Our starting design is a minibinder of 93 residues that lays its second and third helices across a CRM domain-containing protein, covering part of a helix near the target's N-terminus and the neighbouring strands and loops.

The target sequence: MSLTSKQRAFLNSQAHTLKPIIQIGKNGLNDQIKTSVRQALDARELIKVTLLQNTDENIHEVAEILEEEIGVDTVQKIGRILILFKQSSKKENRKISKKVKEI

The starting binder: SPNEVRPLTPEERRAVEEYAREFRELAREYRELIARDPGNRELRDNAEEVEYQAGMAEELLRGGASPLELEIYRGSYLLTAELAREEVARALQ

In silico complex, binder last:
């Protein structure tokens, strides 16, 4: 739930090479996007989300909503990029979260 | 041993000094943007983040690091600096 500074640095290092797989555009943080975030985190545990230039969404508000509703950890939010982490509910997908616990 | 903390090699020291220098330059650029848009909480939070990263680099220079810690910090630097440079560049347009 609460990431230490070392754990956050580790997650940043892992996220550096990731491609954004979820984009938030004109339709904002809708239910379809929230479902995509849940599914992606359950499969991957660590994702990049991009707020497209045409969105009216505020990155801080997006992060707060996702933390409250989905239980994500916000690893980084700078500019239009949001980095999110959540331990997978599926044991076979817990590769990154296993390493996080060792830190 | 990848987990043993030791003084940085000359090559590692040079790299970490460069990371610190880049983060401090970014912090200065953020402060110029903040002066033009003082109500922008995003810019202030991001200035604090790059300042924090510069401080971490200075701790590594002072106290040494393990090879694993250096690898992790380098990856964190690559992500953070890239995002901050892109934000600063976009805001200057």
């Amino acid at each position: 739930m609460s990431l230490t500074s070392k754990q956050r640095a580790f997650l940043n290092s892992q996220a550096h090479t990731l491609k954004p797989i979820i984009q938030i555009g004109k339709n904002g943080l809708n239910d379809q996007i929230k479902t995509s975030v849940r599914q992606a985190l359950d499969a991957r545990e660590l994702i990049k989300v991009t707020l497209l230039q045409n969105t009216d969404e505020n990155i801080h508000e997006v992060a707060e909503i996702l933390e409250e509703e989905i239980g994500v950890d916000t690893v980084q939010k700078i500019g239009r990029i949001l980095i999110l982490f959540k331990q997978s509910s599926k044991k076979e997908n817990r590769k990154i979260s296993k390493k996080v616990k060792e830190i | 041993s990848p987990n043993e903390v030791r003084p940085l090699t000359p090559e590692e020291r040079r790299a970490v000094e460069e990371y610190a220098r880049e983060f401090r330059e970014l912090a200065r650029e953020y402060r110029e943007l903040i002066a033009r848009d003082p109500g922008n909480r995003e810019l202030r939070d991001n200035a604090e983040e790059v300042e924090y990263q510069a401080g971490m680099a200075e701790e590594l220079l002072r106290g040494g690091a393990s090879p694993l810690e250096l690898e992790i910090y380098r990856g964190s630097y690559l992500l953070t600096a890239e995002l901050a440079r892109e934000e600063v560049a976009r805001a200057l347009q």

Every structure and every effect on binding here comes from a prediction model, with no laboratory measurement behind it. Each variant is made from the best design so far, which we call the parent.

We begin with lysine in place of Glu87, a residue on the binder's third helix that rests against the target's loop residue Gly79. Predicted engagement of the target wanes sharply. No reliable pose emerges, but we can suspect that a positive charge is unwelcome so near the target's Arg80.

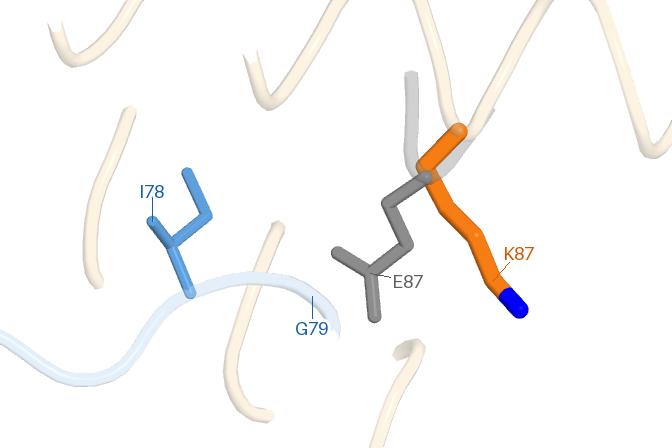
Lysine (orange) in place of Glu87 (gray), with the target's Ile78 and Gly79 in blue. Throughout, dashed lines are the polar contacts of just the one model drawn; the text follows the consensus of the predictions, so the two can differ.

Next comes aspartate in place of Glu42, on the second helix, where the glutamate leans on the target's Ile59. This binder is predicted to outbind the parent, and it becomes the new parent. Asp42 hydrogen-bonds to the target's Asn58, and the binder's Asp45 gains a salt bridge with the target's Lys77. The shorter acid probably lets the helix settle closer.

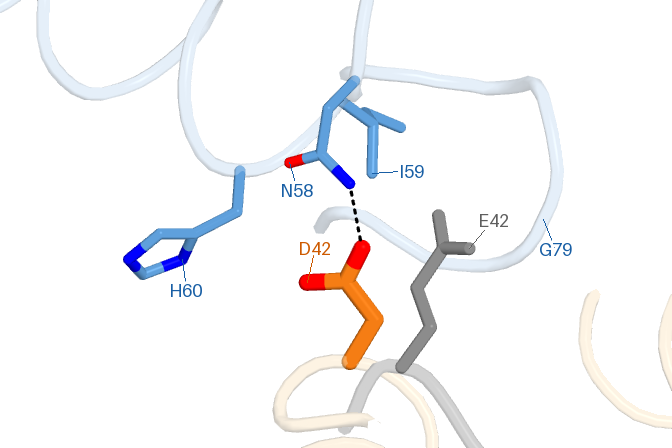
Aspartate in place of Glu42, with the target's Asn58, Ile59, His60 and Gly79.

One turn along, we have tyrosine in place of Asn46, which touches the target's strand residue Ile78. Think of this as a major downgrade to predicted binding. The model cannot place the binder with confidence, perhaps because the ring needs more room than this spot offers.

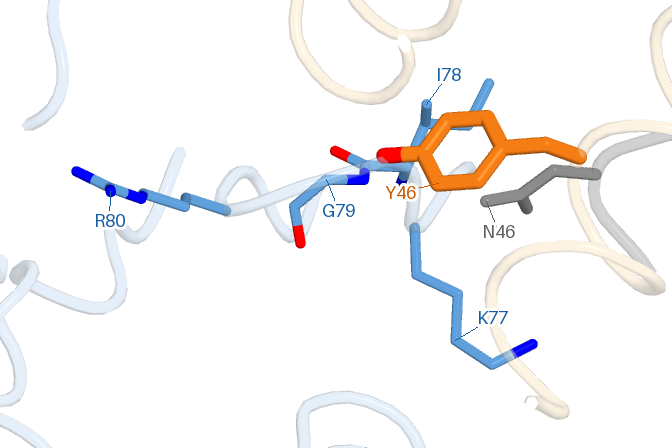
Tyrosine in place of Asn46, laid onto the parent's pose, with the target's Lys77 through Arg80.

Now take tyrosine in place of Glu87, which in this parent contacts the target's Ile78 and Gly79. When you put it in, predicted affinity falls steeply. The pose is uncertain, so we can only infer that a bulky ring suits this loop less than the acid does.

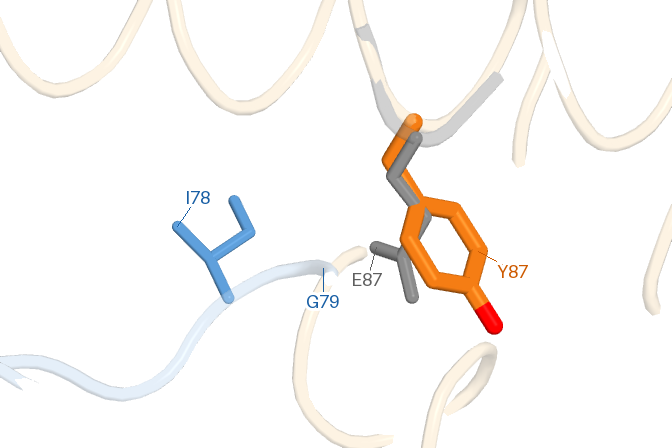
Tyrosine in place of Glu87, beside the target's Ile78 and Gly79.

What about tyrosine in place of Leu83? This third-helix leucine nestles against the target's Ile78 and Ile81. Modelled engagement weakens greatly, and no convincing complex forms. A rigid ring with a polar tip is probably a poor match for two branched, greasy side chains.

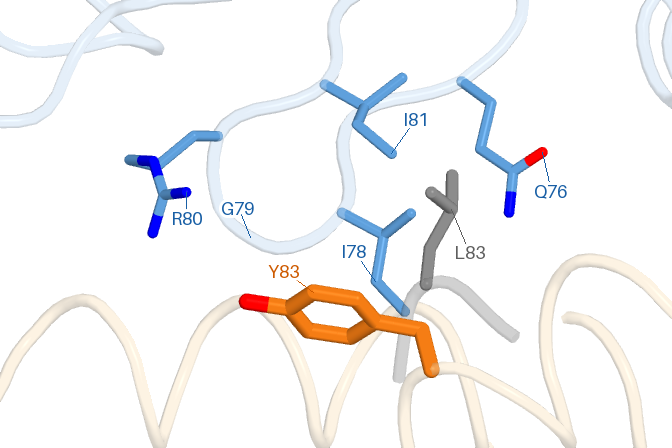
Tyrosine in place of Leu83, with target residues including Gln76, Ile78 and Ile81.

On the second helix, consider aspartate in place of Glu49, which makes a salt bridge with the target's Arg8 and a hydrogen bond to its Gln76. This binder is predicted to underperform the parent by far, and it has no dependable pose. The charge is the same, so the likely issue is reach: one carbon shorter, the acid may miss its partners.

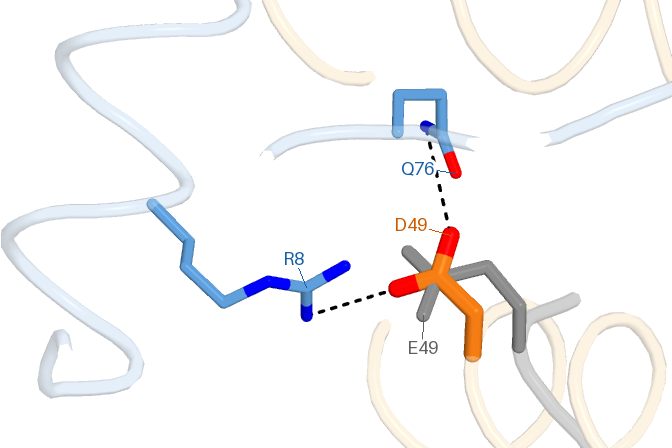
Aspartate in place of Glu49, with the target's Arg8 and Gln76.

A turn further on, we have isoleucine in place of Gln53, which only grazes the target's Asn12. Count this as a large downgrade to computed binding. Ile53 finds no lasting contact. The binder's Tyr73 now meets the target's Ala9, but the binder's Ser76 loses its hydrogen bond to Asn12, and its Glu87 leaves the target's Ile78. That suggests the whole binder sits differently.

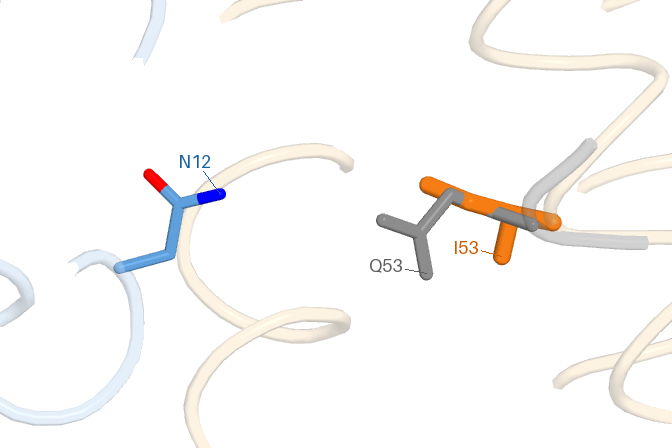
Isoleucine in place of Gln53, with the target's Asn12.

Over on the third helix comes aspartate in place of Gly75, which lies just within reach of the target's Asn12, Ser13 and His16. With this change, expected affinity drops a long way. No trustworthy pose results; presumably the two helices pass too closely to admit a charged side chain.

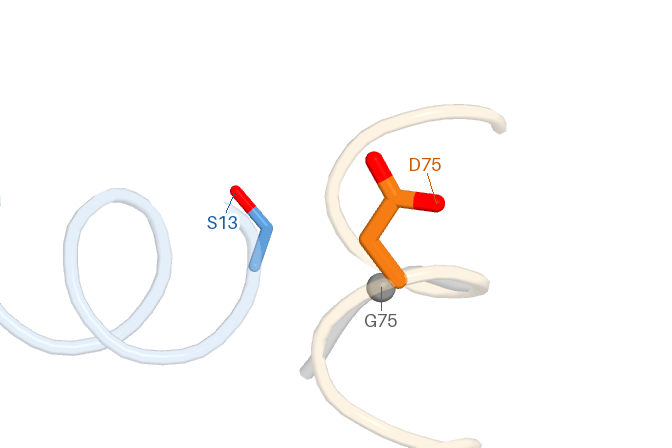
Aspartate in place of Gly75, laid onto the parent's pose, with the target's Ser13.

Now we put methionine in place of Leu83, against the target's Ile78 and Ile81. Predicted engagement fades markedly. Methionine keeps both contacts and adds the target's Gln76, so the contacts do not explain the loss. Taken with the tyrosine variant, this suggests that leucine's compact shape matters.

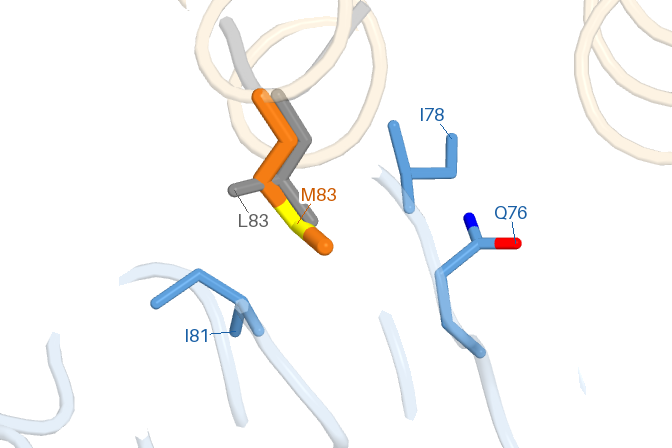
Methionine in place of Leu83, with the target's Gln76, Ile78 and Ile81.

The next variant has methionine in place of Ile72, a third-helix residue lying on Ala9 and Phe10 of the target's helix. In the prediction, this binder falls far short of the parent. Met72 holds Phe10 but lets go of Ala9, so an unbranched chain seems to cover this patch less well.

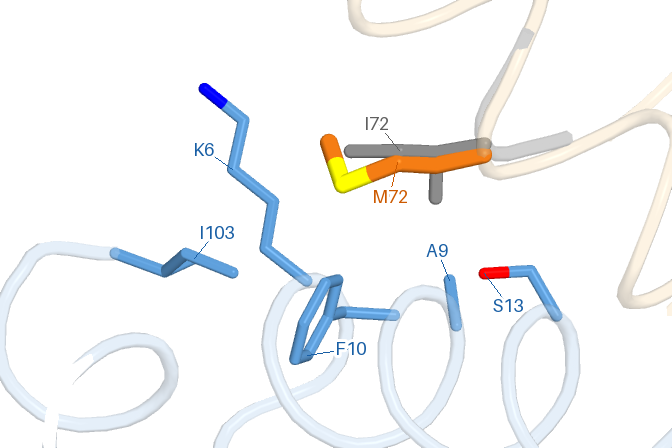
Methionine in place of Ile72, with target residues including Ala9 and Phe10.

We return to the target's Ile78 and Gly79 with leucine in place of Glu87, the binder residue touching them. Think of it as a severe downgrade to modelled binding. The binder finds no secure placement, and it appears that hydrophobic surface cannot stand in for the carboxylate.

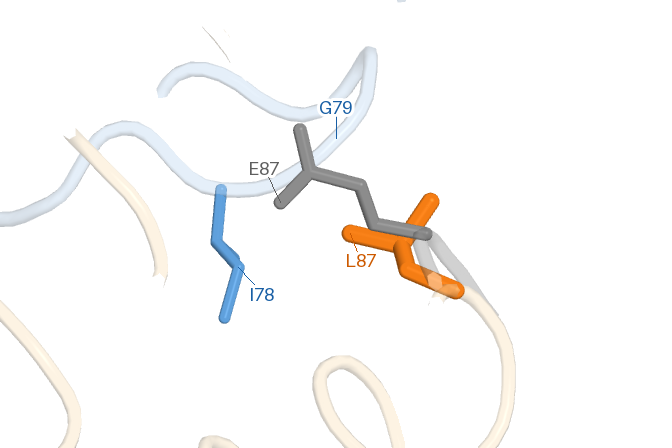
Leucine in place of Glu87, beside the target's Ile78 and Gly79.

Then there is valine in place of Ile72, over the target's Ala9 and Phe10. When you make this change, computed affinity falls heavily, and the pose becomes unreliable. Valine keeps the branch but lacks one carbon. With the methionine result, that suggests this patch needs both isoleucine's shape and its size.

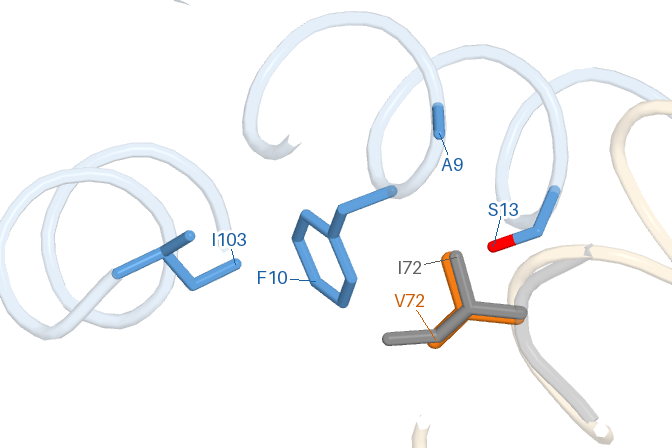
Valine in place of Ile72, with the target's Ala9, Phe10, Ser13 and Ile103.

Further along the third helix, take lysine in place of Leu78, which lies against the target's His16. Predicted engagement persists about unchanged, and we keep the parent. Lys78 still touches His16, while the binder's Glu82 gains a hydrogen bond to that histidine and its Tyr73 reaches the target's Ala9. Lysine's hydrocarbon stem can probably do the leucine's job.

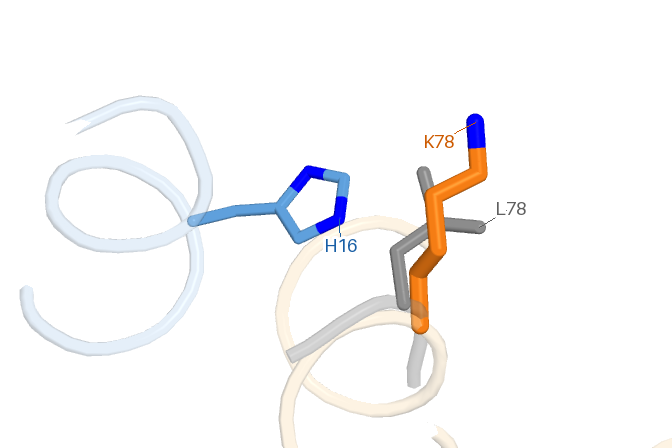
Lysine in place of Leu78, with the target's His16.

Back on the second helix, we have serine in place of Asn46, the residue against the target's Ile78. This binder is predicted to outbind the parent by a wide margin, and we carry it forward. Ser46 only brushes the target's Lys77, Ile78 and Gly79. The binder's Asp42, however, now presses on the target's Ile59 and hydrogen-bonds to the backbone of Ile59 and His60, while the binder's Arg41 gives up a hydrogen bond to His60. A smaller side chain likely lets the helix draw in, which also fits the result with tyrosine.

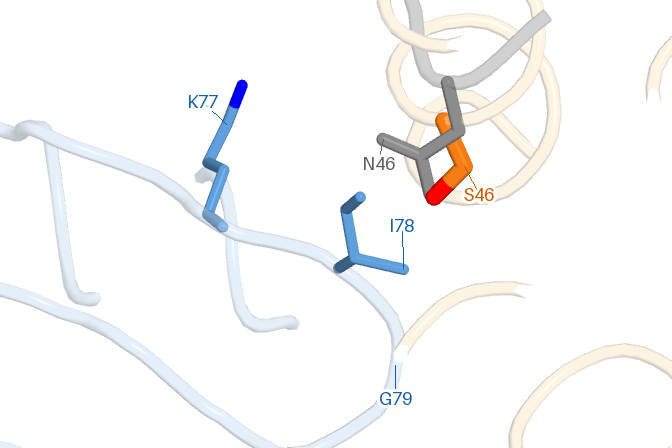
Serine in place of Asn46, with the target's Lys77, Ile78 and Gly79.

In this new parent, consider leucine in place of Asp42, which bonds to the target's backbone at Ile59 and His60 and to the His60 side chain. Regard it as a steep downgrade to predicted binding. No clear pose remains. Leucine's side chain cannot form hydrogen bonds, so a polar anchor has probably gone.

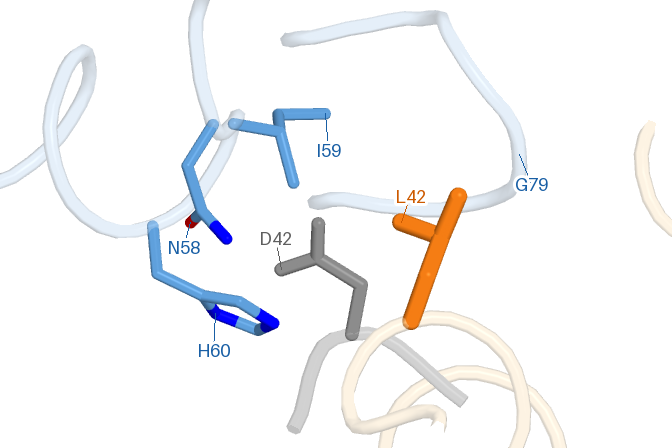
Leucine in place of Asp42, with the target's Asn58, Ile59, His60 and Gly79.

Next is asparagine in place of Glu87, which now touches the target's Ile78 and Gly79 and hydrogen-bonds to the Gly79 backbone. Put this in, and modelled affinity falls sharply. Asn87 touches only Gly79. The binder's Asp45 gains a hydrogen bond to the target's His60, but its partner on the binder's helix, Asp42, loses its backbone bonds, and the binder's Arg41 loses a salt bridge with the target's Glu64. Together, the variants at this position suggest that glutamate's length and charge are both useful.

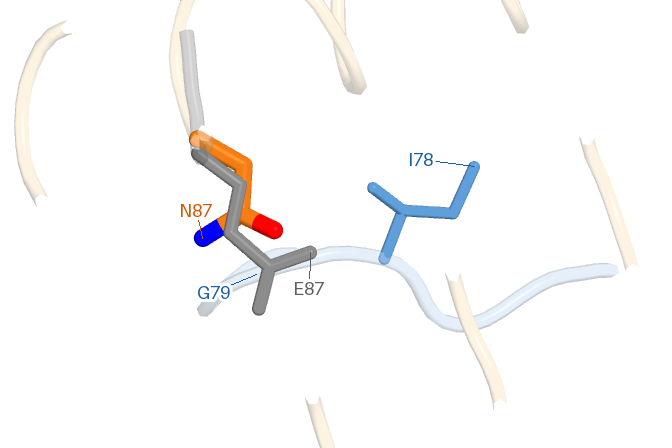
Asparagine in place of Glu87, beside the target's Ile78 and Gly79.

Now take methionine in place of Ser76, a third-helix residue that contacts the target's Ala9 and hydrogen-bonds to its Asn12. Computed engagement holds roughly steady, so the parent stays. Met76 lies against both residues without the hydrogen bond. The binder's Ser46 meets the target's Ile78, and a hydrogen bond to the target's Gln76 passes from the binder's Glu49 to its Gln53. The gains and losses apparently cancel.

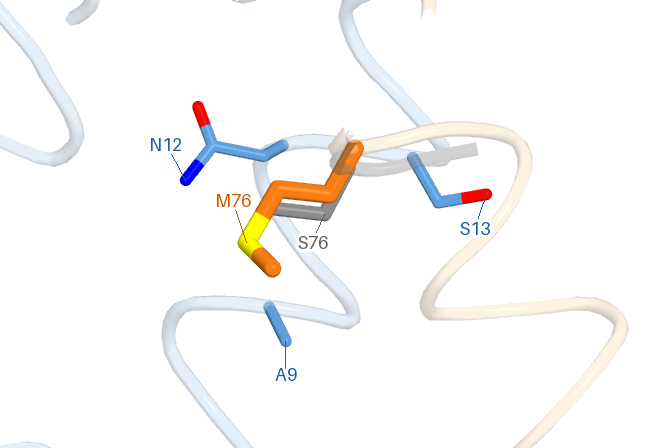
Methionine in place of Ser76, with the target's Ala9, Asn12 and Ser13.

The best design, then, carries aspartate in place of Glu42 and serine in place of Asn46. It is predicted to bind far better than the start, and its interface is modelled with confidence.

Its sequence: SPNEVRPLTPEERRAVEEYAREFRELAREYRELIARDPGNRDLRDSAEEVEYQAGMAEELLRGGASPLELEIYRGSYLLTAELAREEVARALQ

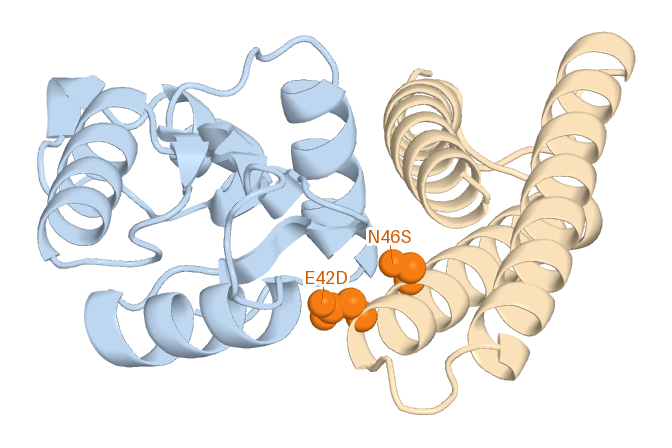
The whole final complex, with the target pale blue, the binder pale orange, and the binder's Asp42 and Ser46 as orange spheres.

So what does this target want from a binder? On the second helix, the predictions favor a short acid at 42 for the target's backbone at Ile59 and His60, a small residue at 46, and a full-length glutamate at 49 for the target's Arg8 and Gln76. On the third helix, they favor isoleucine at 72 over the target's Ala9 and Phe10, leucine at 83 against its Ile78 and Ile81, and glutamate at 87 by its Gly79. The binder's Arg41, Asp45 and Glu69 add salt bridges, its Tyr52 and Thr80 add hydrogen bonds, and its Leu79 adds packing, though no variant tests them.

Binder positions 76 and 78 allow some freedom, accepting methionine and lysine respectively. The predictions argue against bulk at 46, a shorter acid at 49, giving up the acid at 42 or 87, and reshaping the hydrophobic side chains at 72 and 83, even modestly. They also favor keeping the binder's Gln53 and Gly75, lightly as those two touch the target.